# Side-chain choices in a minibinder for the RusA-like Holliday junction resolvase

A lone tryptophan stands out among the prolines and charged side chains of this site on the RusA-like Holliday junction resolvase. The binder under review is a two-helix minibinder of 65 residues. Every structure and binding effect here is computed, not measured.

Target sequence: MNKPMTIMLPIVPPTKTHQNKKIVHIGEHAKLADTKELKLVISDYLTLLKPYQPARPLTGPVSLKLAFVWPYRKSEPKKKRIGLIPKTTKPDWDNLAKTLQDVMTRLRFWEDDAQVYSASVDKWWGEEPQITITVQEGSEP

Starting binder: NEELLQKYLRMLKAIQVRAAEADEAAEEAGGGDGSPDDQAELARLLDARDETRNIIAAIIKRMFQ

The two are predicted to dock like this:
């Protein structure tokens, strides 16, 4: 069992902007606005993950652990700002994971995203906004 | 250099925190856009975010070419 690689991106995870959400209530515009914001997120991930690019892609089974931490809401009482609070609002966890996994595939962290056989995704409010990515490769025959 | 990159990453995060707080406050209020002053402030925050993102990208390109 190889040692896990942990990457911490010191950024706030993706959020929807108010302007884009208003524009997107109209069918085709909704898809276009999400695509535009999605491209910006992808660009940020490409830029920030590039320094962690492995010399060779992982070829064995891959296990992923993703943790997305947003800043505590201002409405959260200060005495309750302790540790990680489950974020039960959008964005959806599967959309977050798909975007990040796609970028890591483009950056050749692995040869094919099908190699990712196990993944966990957490969404939190917390004191330190960040995205934490833990990658672990199993043995390859 | 590394020190410069960390400085701009902290700036980016600070801008993103302010933008995320505005977005979450609007969600809690039922999804409204807020006042015209709130909308103008958000626009300025997003412009500053984009400028900061470009600087970070340039720094990383120099460090890891």
């Amino acid at each position: 069992m190889n040692k896990p690689m942990t990457i911490m991106l010191p950024i706030v995870p993706p959020t929807k902007t108010h302007q884009n959400k208003k524009i997107v209530h109209i069918g085709e515009h909704a898809k276009l606005a999400d695509t535009k914001e999605l491209k910006l997120v992808i660009s940020d991930y490409l830029t920030l993950l590039k320094p962690y690019q492995p010399a060779r892609p992982l070829t064995g089974p891959v296990s992923l652990k993703l943790a997305f931490v947003w800043p505590y809401r201002k409405s959260e009482p200060k005495k309750k700002r302790i540790g990680l609070i489950p974020k039960t609002t959008k964005p959806d966890w599967d959309n977050l994971a798909k975007t990040l996994q796609d970028v890591m595939t483009r950056l050749r962290f692995w040869e094919d995203d099908a190699q990712v056989y196990s993944a966990s995704v957490d969404k939190w409010w917390g004191e330190e906004p960040q995205i934490t990515i833990t990658v672990q490769e199993g043995s390859e025959p | 250099n590394e020190e410069l990159l960390q400085k701009y990453l902290r700036m980016l995060k600070a801008i993103q925190v302010r933008a995320a707080e505005a977005d979450e406050a609007a969600e809690e209020a039922g999804g409204g856009d807020g006042s015209p002053d709130d909308q103008a402030e958000l626009a300025r925050l997003l412009d500053a975010r984009d400028e900061t993102r470009n600087i970070i990208a340039a720094i990383i390109k120099r460090m890891f070419q």

On binder helix 1, L9 and K13 rest against target P10, Q16 hydrogen-bonds to the backbone of target V12, and E21, E24 and E28 meet target R73, K74, S75 and W125. On helix 2, R49 and R53 pair with target E37 and D44, while I60 and F64 cover target T47 and P51.

Each mutant is made from the baseline, the best design so far, and compared with it. Residues belong to the binder unless marked as the target's.

## 1. E21A and D23R

Given E21A and D23R, the binder is predicted to bind worse. The mutant has no reliable pose, so the cause is uncertain. Alanine cannot keep the E21 salt bridge to target K74, and arginine brings positive charge near target K16.

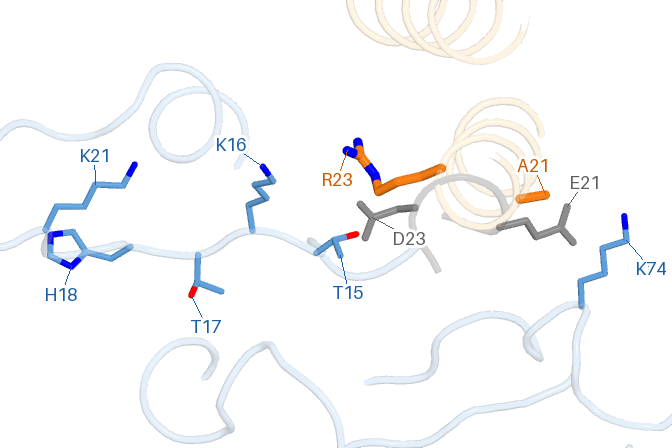
D23R and E21A near target K16 and K74, with old side chains gray, new ones orange and target residues blue. Here and below, any dashes link polar atoms that lie close in one sampled model; the discussion ignores those that don't recur across predictions.

## 2. Q16Y and D33N

The predicted effect of Q16Y and D33N is detrimental, and the binder cannot be placed with confidence. Tyrosine may fail to reproduce the Q16 hydrogen bond to target V12, though the loop also loses the acid that lies against target K22.

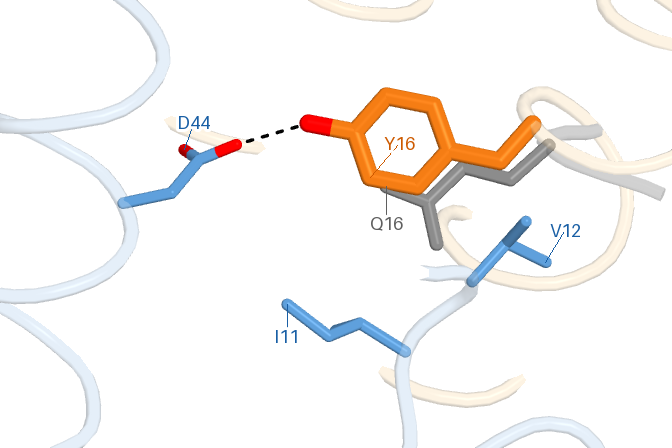
Q16Y with target I11, V12 and D44.

## 3. Q39H

As I read the prediction, Q39H is a loss for binding. Neither side chain at this helix 2 position keeps contact with the target, so local contacts offer no explanation. The pose shifts, separating E28 from target S75 and R53 from target L40.

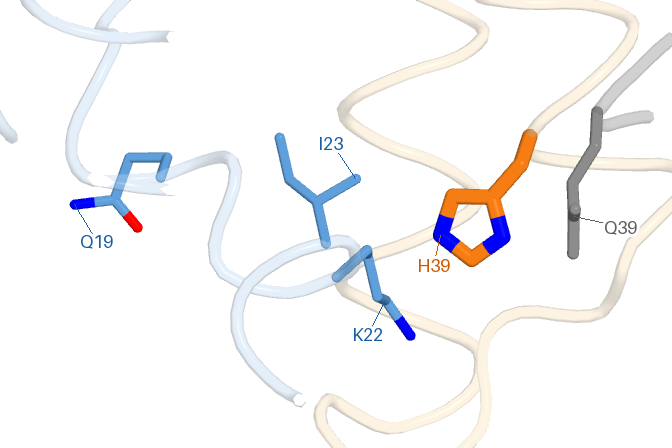
Q39H with target Q19, K22 and I23.

## 4. D23T and I56D

Here D23T and I56D are examined. Predicted binding is greatly diminished, with no dependable pose. D23 only grazes target T15 to T17, as I56 does target L48. A charge at the hydrophobic position 56 could disturb packing, but the two mutations are not separated.

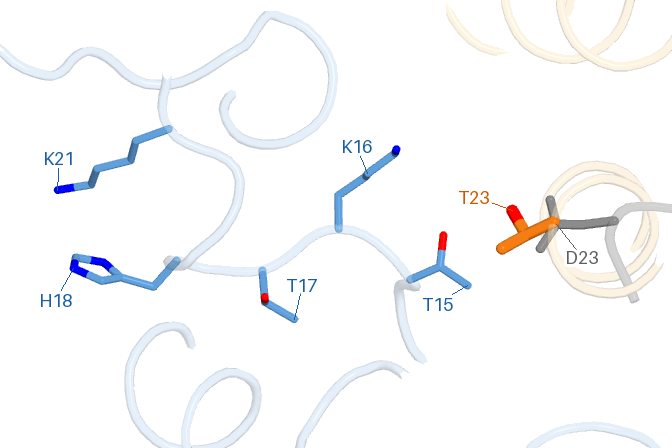
D23T with target T15, K16 and T17.

## 5. Q16D and Q39R

With Q16D and Q39R, the binder is expected to bind worse, and its placement is unresolved. Aspartate is shorter than glutamine and has no amide donor, so it may miss the backbone of target V12. Q39 has no stable contact to lose, though its replacement could still matter.

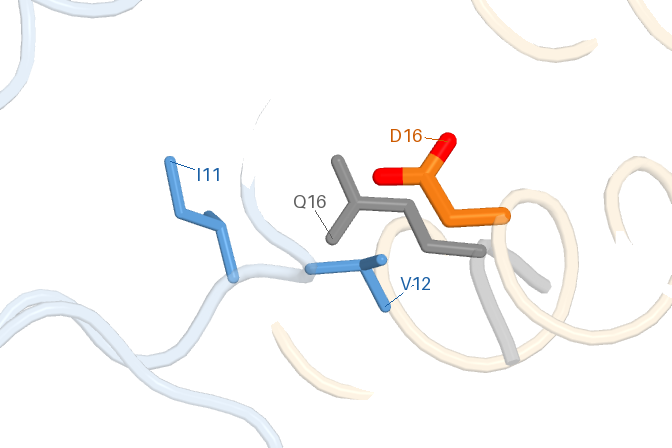
Q16D with target I11 and V12.

## 6. K13R and Q16W

The computed effect of K13R and Q16W is strongly detrimental, and no trustworthy complex emerges. In the baseline, K13 lies against target P10 and P129, and Q16 against target V12. An indole may be too bulky so near the target backbone, but arginine could contribute too.

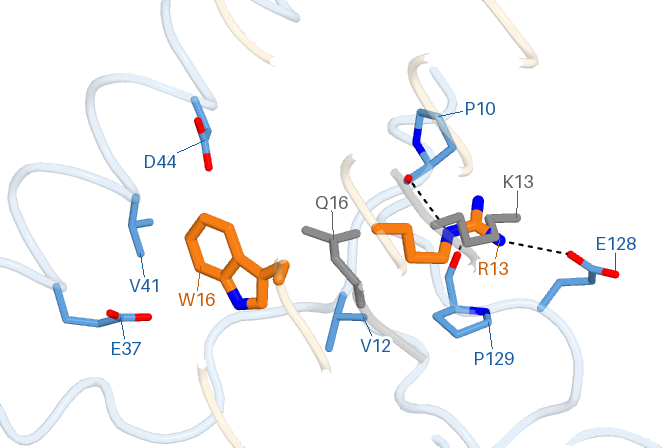
K13R and Q16W with target P10, V12, D44 and P129.

## 7. K13R and D23Q

I read K13R with D23Q as a predicted loss. R13 keeps the lysine's contacts, adds packing on target I11 and forms a salt bridge with target E128. Q23, however, leaves the target loop, and the shifted pose gives up contacts with target P71, S75 and L40. Those losses may outweigh the local gains.

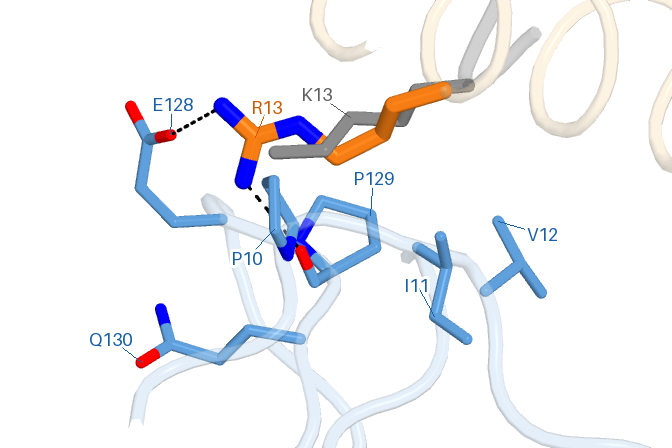
K13R with target P10, I11, E128 and P129.

## 8. D23H and K61D

Here the mutations are D23H and K61D. Modelled binding is enhanced, and both enter the baseline. Histidine settles against target T15 and K16, which aspartate only brushed. On helix 2, D61 replaces an unengaged lysine and forms a salt bridge with target K50. The pose shifts, and K13 pairs with target E128. This comparison alone cannot divide the credit.

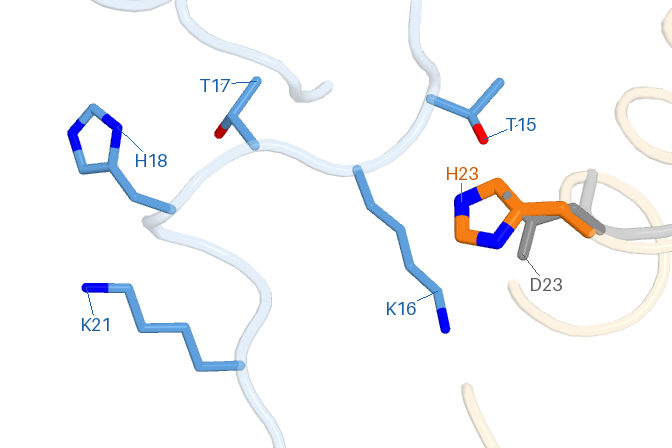
D23H with target T15, K16 and T17.

## 9. D50E and M63F

If the binder is given D50E and M63F, it is predicted to bind worse. The longer E50 reaches target L40 and pairs with target K36, while position 63 stays off the interface. Despite other new polar contacts, the salt bridges to target R73, E37 and D44 disappear, which may be the greater cost.

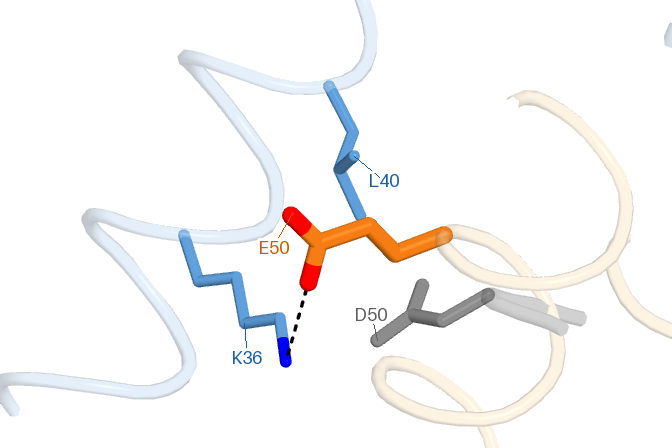
D50E with target K36 and L40.

## 10. R49N

The predicted effect of R49N is strongly favorable, and it joins the baseline. This helix 2 position trades a salt bridge with target E37 for a hydrogen bond to target D44. Q16 also bonds to that aspartate and, with L12, packs against target I11, although packing on target P71 and W125 is lost. The compact amide plausibly lets both helices seat better around target I11 and D44.

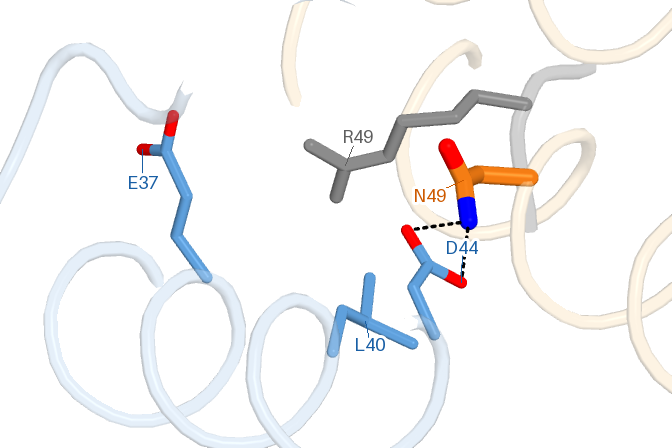
R49N with target E37, L40 and D44.

## 11. H23Q

The way I see the model, H23Q is a loss for binding. H23 now lies against target T15 and hydrogen-bonds to target E37, and glutamine holds neither contact. L46 and D50 also part from target E37 and L40, respectively. The ring seems to supply a fit that a flexible amide lacks.

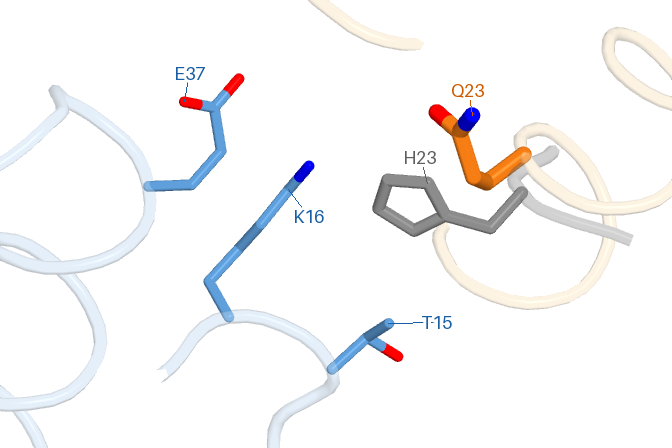
H23Q with target T15, K16 and E37.

## 12. Q16F

Here Q16F is examined alone. Predicted binding falls sharply, leaving no credible pose. The baseline glutamine nestles against target I11 and V12 while hydrogen-bonding to the target's V12 backbone and D44. A phenyl ring can make neither bond, which suggests that hydrophobic bulk is no substitute.

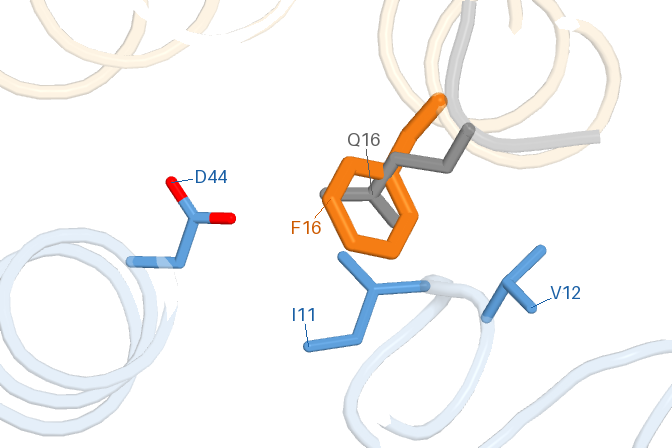
Q16F laid onto the earlier design's pose, with target I11, V12 and D44.

## 13. A22L and F64M

Given A22L and F64M, the binder is expected to bind better, and both are carried forward. Where F64 touches target P51, the more flexible methionine also lies along target K50. Position 22 stays off the target, though leucine might act within the binder. Either mutation could account for the gain, which comes despite L12, K13 and E24 losing contacts with target I11, E128 and K74, respectively.

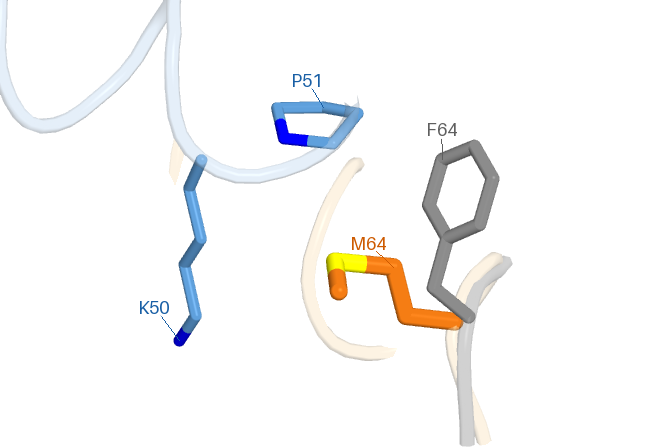
F64M with target K50 and P51.

## 14. L9R

The computed effect of L9R is severely detrimental, and the binder finds no reliable placement. L9, early in helix 1, rests on target P10. A long, charged side chain is probably a poor partner for that nonpolar ring.

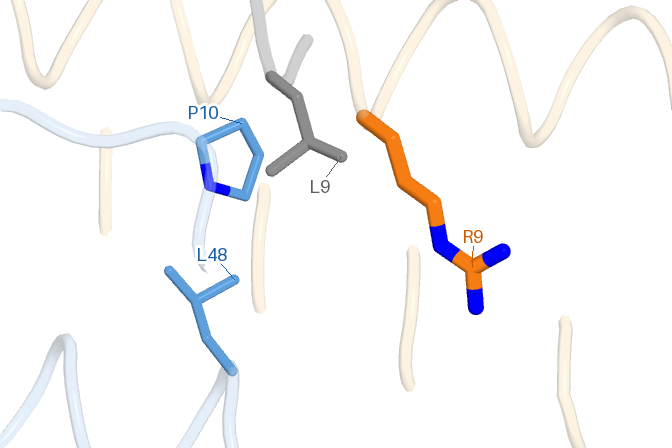
L9R laid onto the earlier design's pose, with target P10 and L48.

## 15. Q16I and L46R

To my eye, Q16I with L46R is a large predicted loss. With the pose unresolved, either may be responsible. Isoleucine cannot make the glutamine's hydrogen bonds to target V12 and D44, and arginine puts positive charge where L46 fits against target K36, E37 and L40.

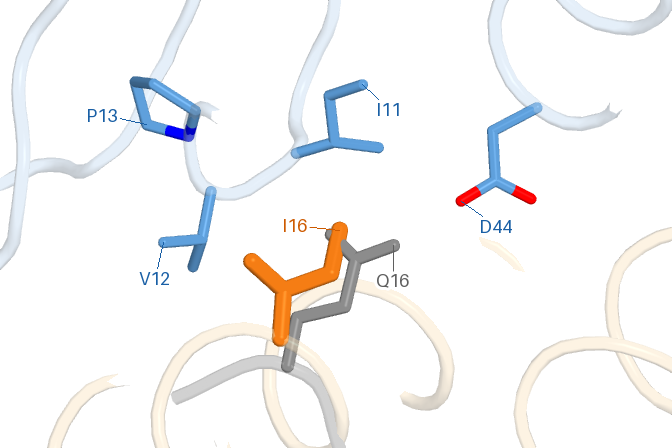
Q16I laid onto the earlier design's pose, with target I11, V12 and D44.

## 16. D61Y

Here the mutation is D61Y. Predicted binding is essentially unaffected, and the baseline keeps D61. Tyrosine gives up the salt bridge to target K50 and finds no lasting partner, while H23 gains packing on target K16. The bridge may be worth little, or that packing may offset it.

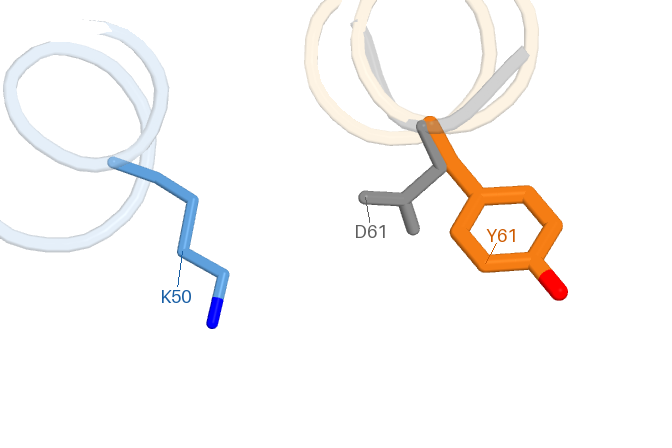
D61Y with target K50.

## 17. D61M

With D61M, the binder is predicted to bind about the same, so the baseline stands. The bridge to target K50 goes again, while L12 meets target I11 and H23 meets target K16. Together with D61Y and H23Q, this suggests that mutant 8 owes more to its histidine than to that bridge.

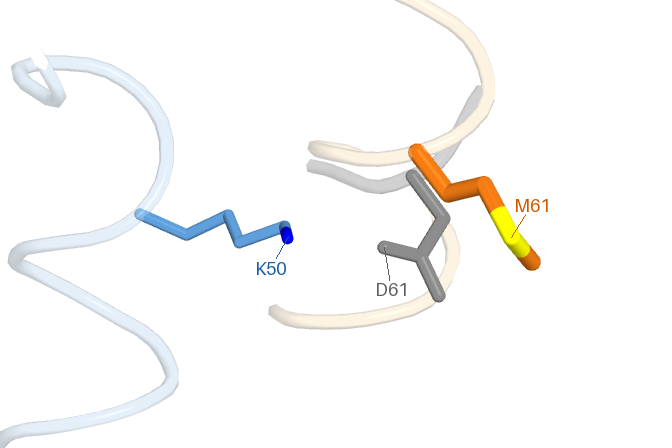
D61M with target K50.

## What the target wants

The best design overall is mutant 13, which carries A22L, D23H, R49N, K61D and F64M. It is predicted to bind far better than the start, with a confidently modelled interface.

Final binder: NEELLQKYLRMLKAIQVRAAELHEAAEEAGGGDGSPDDQAELARLLDANDETRNIIAAIIDRMMQ

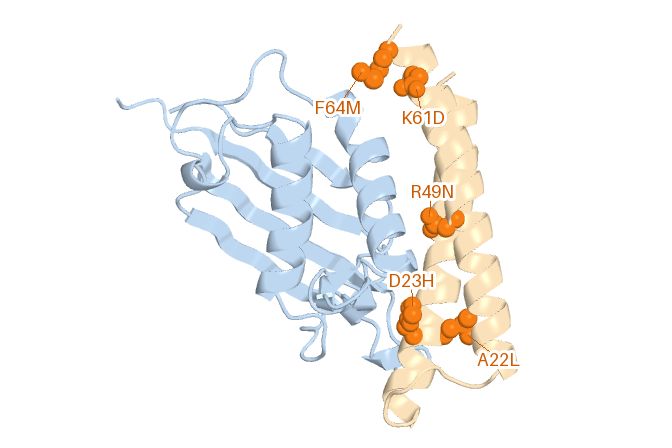
The final complex, with the target pale blue, the binder pale orange and side chains that differ from the start as orange spheres.

The predictions favor a core of neutral amides: Q16 bonding to the backbone of target V12, and both Q16 and N49 bonding to target D44, which also pairs with R53. They prefer histidine at 23, beside target T15 and E37, and leucine at 9, against target P10.

The best model also keeps K13 against target P129, nonpolar side chains at 46, 60 and 64 along the target helix, and glutamates at 21, 24 and 28 facing target R73 to S75 and W125, although no mutant isolates their contributions. Position 61 accepts aspartate, tyrosine or methionine.

The predictions disfavor arginine at 9 or 49, glutamine at 23, histidine at 39 and every tested mutant that replaces Q16. Aspartate at 56 and arginine at 46 are suspect, but appear only in paired mutations. An added salt bridge is by itself a poor guide to predicted binding at this site.